Scientist: The target is an ester cyclase from Paludibaculum, possibly just one domain of it: MASNPEILARFIDECWNARNKSIANELLAPDYEHYMPGVEQPTVGPASYQQLVDSFIEGFPDIRFEVEDAFGEGERVCLTWTASGTHKGVFSGLPPTNRSVVIHGVAVARIIDGRIVRIVSMFDNASFTNQLNAPPEKAAESWKATARSAG

The starting design is an 86-residue minibinder: MKKLTKEEMKEFLLELAKNKKEEAGLIIEALKFLYKKSPDKEKFRKYAKVLLEYLSEIMEFGEEDLEVFEDIINDEEFIEELEKAQ

Where do they meet?

Colleague: The binder's second and third helices lie across the target's strands and neighboring loops. The target offers nonpolar residues such as Phe71, Cys78, Val106 and Met122, along with charged Glu68, Asp69, Glu73 and Arg76. All structures and effects here come from computation rather than experiment.

Scientist: In the binder's second helix, Phe33 rests against target Glu73 and Arg76. What does Phe33Met do?

Colleague: The calculation strongly favors it. Methionine keeps those neighbors and reaches target Phe71, Gly72, Val77 and Cys78, although binder Glu29 loses its salt bridge to Arg76. A flexible chain probably follows this surface better than a rigid ring. This becomes the working design.

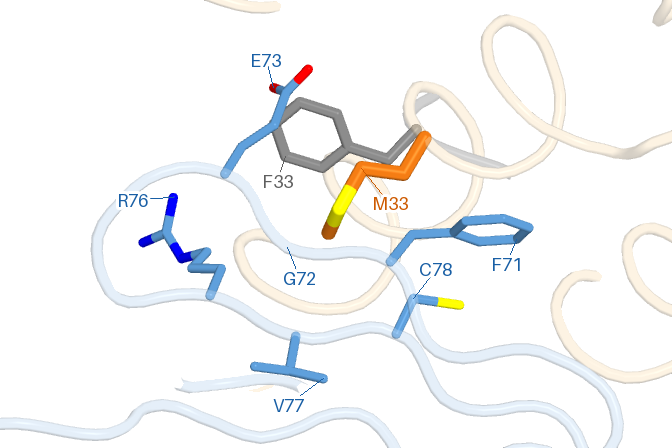
Phe33Met near Phe71, Glu73, Arg76 and Cys78, with the old side chain gray, the new one orange and target residues blue. These views use one predicted model apiece and draw its polar contacts as dashes; the description keeps to bonds found in a majority of the models.

Scientist: What about Leu26Val/Ile27Val/Glu53Ile/Asp65Asn? Leu26 touches target Arg76, Val108, Arg110 and Arg118, Ile27 touches Val120 and Met122, and the other two have no stable partner.

Colleague: The modelled interface improves, and all four mutations carry forward. Val26 meets target Val108 and Val120, Val27 keeps Met122, and Ile53 reaches Asp124, while Asn65 stays unengaged. Smaller side chains may seat the helix better, and removing acid near Asp124 may help, but the contributions can't be separated.

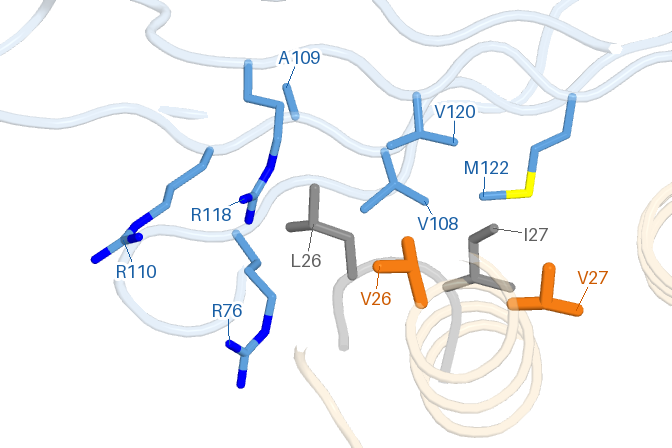
Leu26Val and Ile27Val near target Val108, Val120 and Met122.

Scientist: Take Leu34Phe/Lys36Phe/Lys37Leu/Lys46Tyr. Leu34 sits on target Phe71 and Cys78. Lys36 pairs with Glu73, Lys37 touches Phe71 and hydrogen-bonds to the Gly72 backbone, and Lys46 pairs with Glu68 beside His104.

Colleague: Predicted binding is much weaker. Phe34 adds target Thr80 and Val106, but both salt bridges and the backbone bond disappear. Extra nonpolar bulk seems a poor trade for those polar links.

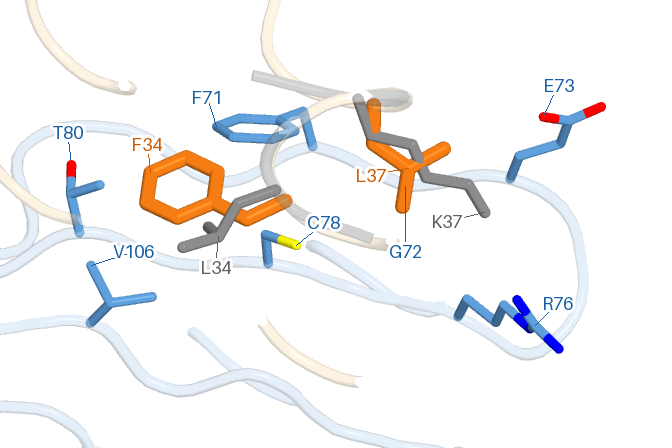
Leu34Phe and Lys37Leu near target Phe71, Gly72 and Cys78, with the old binder laid onto the new pose.

Scientist: Binder Glu23 only grazes target Tyr35 and Met36. How does Glu23Leu fare?

Colleague: The calculation is essentially indifferent. Leucine settles against target Tyr35 and Val120, but added contact at this edge apparently counts for little. Glu23 stays.

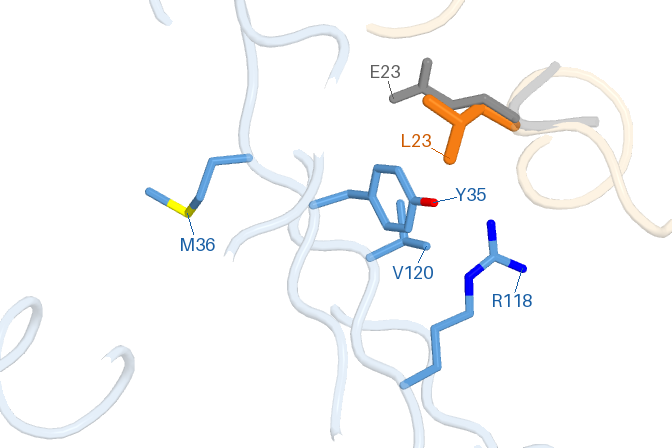
Glu23Leu near target Tyr35, Met36 and Val120.

Scientist: And Leu51Ile/Glu57Gln, in the third helix? Leu51 contacts target Val106 and Met122, while Glu57 lies near the like-charged Asp124.

Colleague: Predicted binding hardly changes, so neither is adopted. Isoleucine keeps the same partners, and glutamine only brushes the target around Asp124. That repulsion may be minor, perhaps because water screens it.

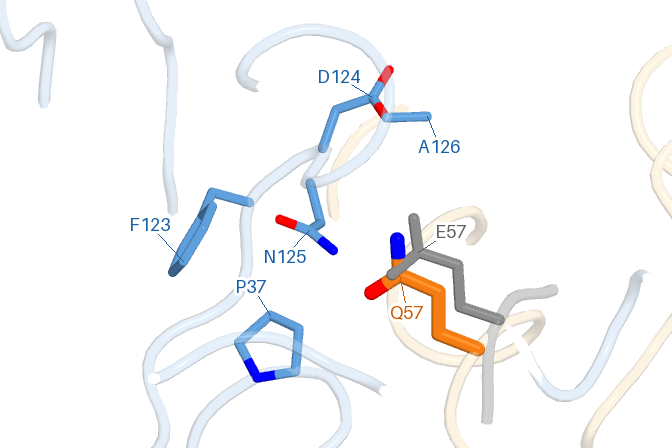
Glu57Gln near target Pro37, Phe123 and Asp124.

Scientist: In the working design, Glu29 forms a salt bridge with target Arg76, and Lys36 with Glu73. What happens with Glu29Asn/Lys36Glu?

Colleague: That pair is expected to hurt. Asn29 scarcely reaches Arg76, and Glu36 has no lasting partner. Losing complementary charges is the likely cause, though either mutation could dominate.

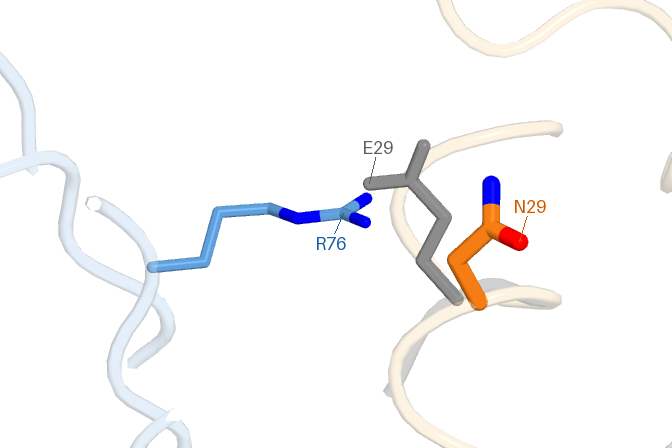
Glu29Asn beside target Arg76.

Scientist: Binder Tyr54 lies against target Pro37, Val120 and Met122. What about Tyr54Asp?

Colleague: The modelled interface deteriorates sharply. Aspartate makes only glancing contact with Val120, and binder Tyr47 loses its hydrogen bond to target Thr82. A short, charged group presumably can't replace a ring covering a nonpolar patch.

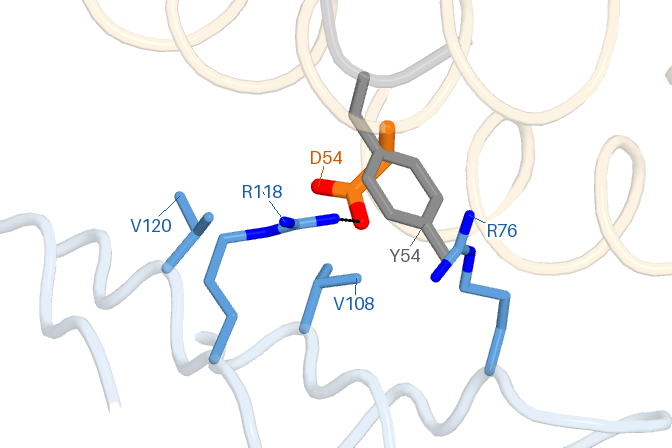
Tyr54Asp with target Val108, Arg118 and Val120, the old binder laid onto the new pose.

Scientist: Ser38, in a binder loop, just brushes target Phe71. Does Ser38Thr matter?

Colleague: It makes no appreciable difference to the prediction. Threonine is just as marginal a contact, so its extra methyl seems to find little to cover. Serine remains.

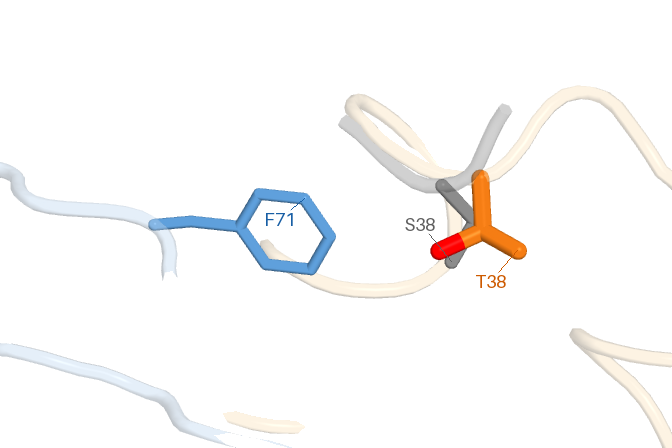
Ser38Thr beside target Phe71.

Scientist: Suppose Leu34, on target Phe71 and Cys78, changes alone, as Leu34Tyr?

Colleague: That is heavily disfavored by the calculation. Tyrosine keeps Phe71 but exchanges Cys78 for Thr80. The ring may be too bulky to sit as leucine does, which would also fit the variant containing Phe34.

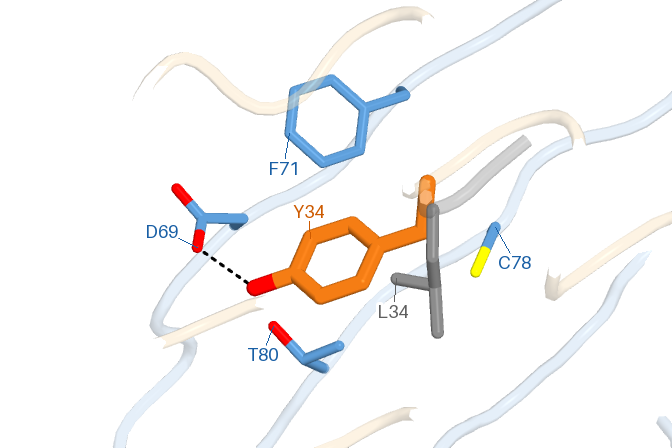
Leu34Tyr near target Phe71, Cys78 and Thr80.

Scientist: Consider Glu23Met/Val26Phe/Lys43Asn/Tyr47Leu. Glu23 grazes target Tyr35 and Met36, Val26 touches Val108 and Val120, and Lys43 pairs with Glu68. Tyr47 lies over Thr80 and His104 through Val106, hydrogen-bonding to Glu68, Thr82 and the Trp81 backbone.

Colleague: Predicted binding is weaker, and the binder takes a different pose. Met23 and Phe26 move to target Phe71, while Asn43 and Leu47 land by Asp124. Losing the tyrosine's hydrogen bonds could release the original placement, but this variant doesn't isolate that.

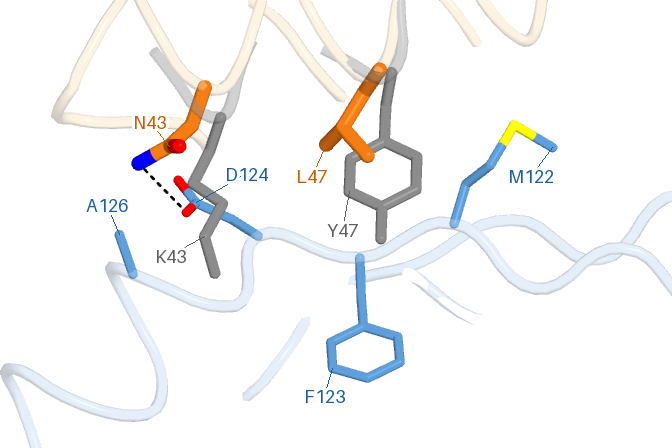
Tyr47Leu and Lys43Asn near target Met122, Phe123 and Asp124, with the old binder laid onto the new pose.

Scientist: What of Lys37Pro/Lys46Ala? Those lysines hold target Phe71 and the Gly72 backbone, and Glu68 and His104, respectively.

Colleague: They are expected to hurt badly. No reliable placement emerges, so new contacts can't be described. Proline may distort the second helix, and alanine cannot form a salt bridge.

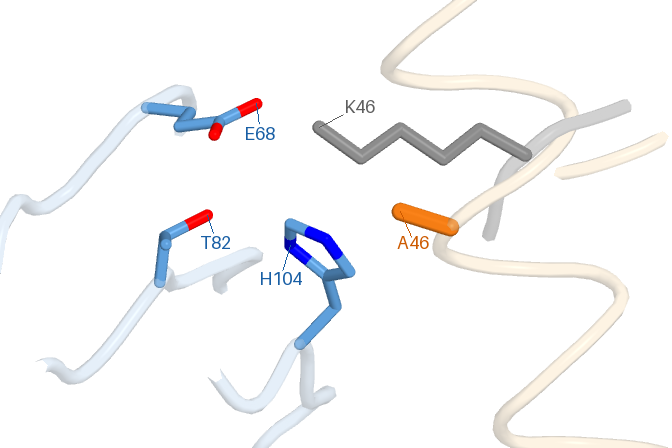
Lys46Ala near target Glu68, Thr82 and His104, with the variant laid onto the earlier design's pose.

Scientist: Neither Glu22, in a binder loop, nor Ile79, in its fifth helix, consistently touches the target. What does Glu22Gly/Ile79Phe give?

Colleague: The modelled interface improves, making this the working design. Neither new residue engages the target, and small contact shifts elsewhere don't explain the gain. An indirect effect through the binder's own fold is possible.

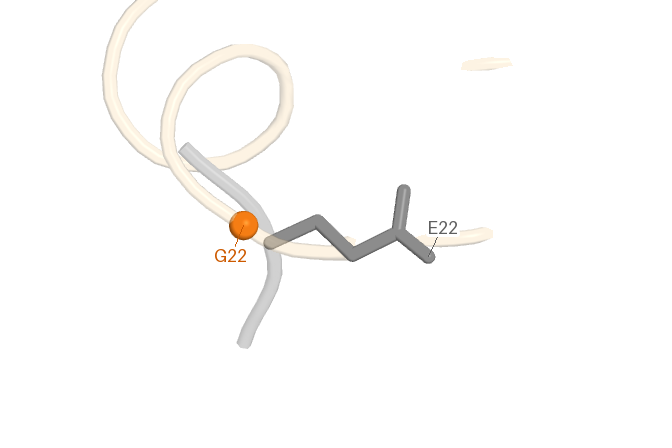
Glu22Gly, with no target residue close enough to be drawn.

Scientist: Back at Leu34, against target Phe71 and Cys78, how about Leu34Asp?

Colleague: Predicted binding is far weaker. Aspartate retains Phe71 but loses Cys78, and probably pays to shed water in nonpolar surroundings. Taken with the aromatic variants, this suggests a need for a medium-sized hydrophobic side chain.

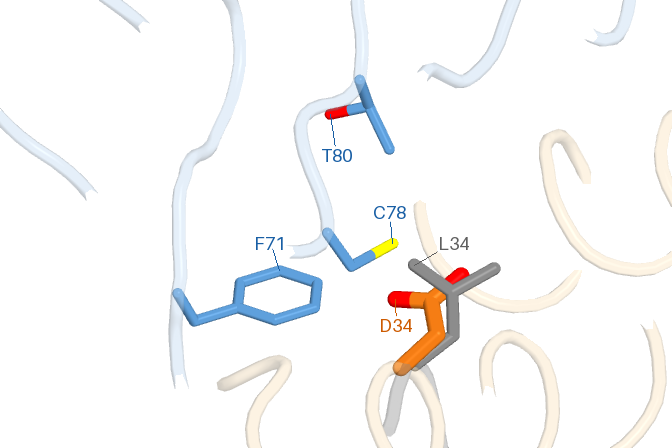
Leu34Asp near target Phe71, Cys78 and Thr80.

Scientist: And Glu29Ser/Tyr54Trp? Glu29 pairs with target Arg76, and Tyr54 now covers Pro37 and Met122.

Colleague: The calculation disfavors it. Serine hydrogen-bonds to Arg76, and tryptophan keeps the tyrosine's partners while adding Val120. The lost charge pairing may be responsible, as with Asn29, but the larger ring could also fit poorly.

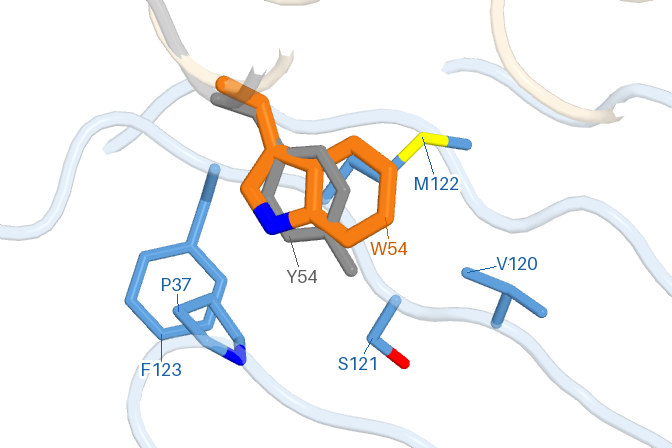
Tyr54Trp near target Pro37, Val120 and Met122.

Scientist: Val26 currently touches target Val108, Val120 and Met122. What if Val26Leu restores the original residue?

Colleague: The modelled interface is about as good. Leucine keeps only Val120, while binder Val27 picks up Met122. Either side chain seems to serve, so the earlier four-mutation gain may owe little to this position. Valine stays.

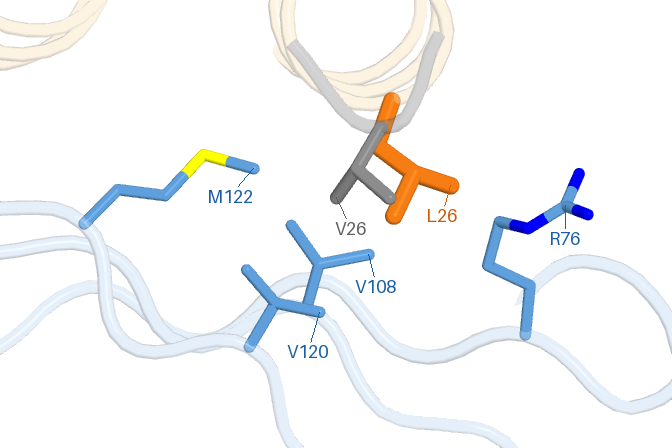
Val26Leu near target Val108, Val120 and Met122.

Scientist: How does Leu4Met/Leu51Ala do? Leu4 is in a loop with no regular target contact, and Leu51 rests on target Val106 and Met122.

Colleague: It is expected to help, and both mutations join the working design. Met4 makes no lasting contact and Ala51 hardly reaches target Met122, but binder Val27 and Ala30 now meet that methionine, and Glu23 meets target Tyr35. Alanine may let the second helix settle closer, though Met4 could contribute.

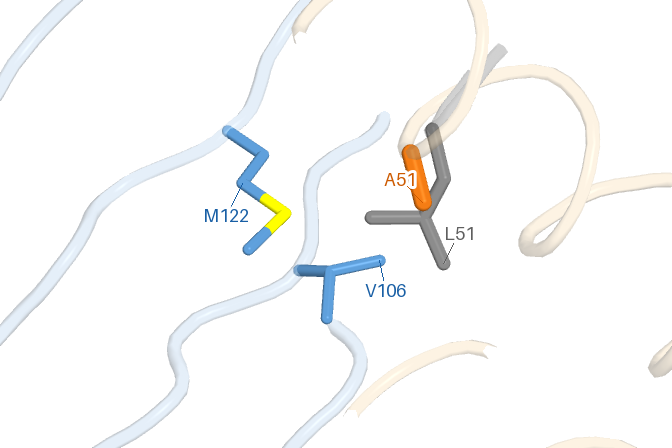
Leu51Ala near target Val106 and Met122.

Scientist: What about Glu23Phe/Tyr47Ile? Glu23 leans on target Tyr35, and Tyr47 still bonds to Glu68, Thr82 and the Trp81 backbone.

Colleague: The modelled interface deteriorates severely. Phe23 keeps Tyr35, but Ile47 touches only target Thr80, and binder Lys43 and Lys46 lose their salt bridges to Glu68. Since leucine was tolerated at 23, losing the tyrosine's ring and hydroxyl is the likelier cause.

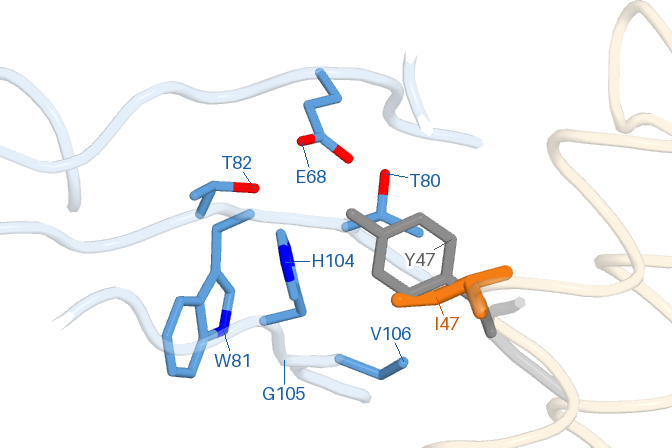
Tyr47Ile near target Glu68, Thr80, Thr82 and His104.

Scientist: And Lys43Asn/Ala51Leu? Lys43 pairs with target Glu68 and Asp69, while Ala51 skims Met122.

Colleague: Predicted binding is weaker. Asparagine gives up both salt bridges. Leucine regains target Val106 and Met122, but binder Val27 and Ala30 lose Met122. Lost charge and renewed crowding are both plausible reasons.

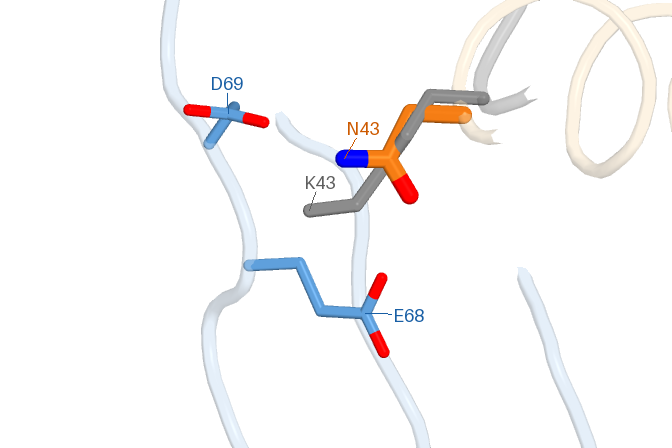
Lys43Asn near target Glu68 and Asp69.

Scientist: So which design comes out best?

Colleague: The one combining Phe33Met, Leu26Val/Ile27Val/Glu53Ile/Asp65Asn, Glu22Gly/Ile79Phe and Leu4Met/Leu51Ala. The calculation strongly favors it over the start, and its interface is confidently predicted.

Its sequence is: MKKMTKEEMKEFLLELAKNKKGEAGVVIEALKMLYKKSPDKEKFRKYAKVALIYLSEIMEFGEENLEVFEDIINDEEFFEELEKAQ

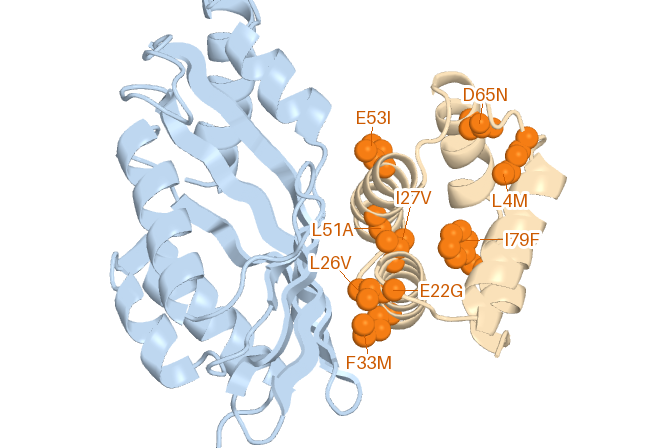
The final complex, with the target pale blue, the binder pale orange and side chains that differ from the start as orange spheres.

Scientist: What does this target want from a binder?

Colleague: The predictions favor close-fitting nonpolar side chains bordered by complementary charges. On the binder's second helix, that means flexible Met33 and medium-sized Leu34 at target Cys78, with valine or leucine at 26 near Val120. On the third, Tyr47 supplies a ring and hydrogen bonds around target Glu68 and Thr82, while Tyr54 covers Pro37, Val120 and Met122. A small residue at 51 appears useful, though it never changes alone.

Around that core, they favor binder Glu29 opposite target Arg76, Lys36 opposite Glu73, Lys37 by the Gly72 backbone, and Lys43 and Lys46 by the acidic patch at Glu68 and Asp69. That evidence comes from combined mutations.

The predictions argue against aspartate at binder positions 34 or 54, aromatic rings at 34, aliphatic replacements for Tyr47, and probably proline at 37 or trading salt bridges for extra bulk.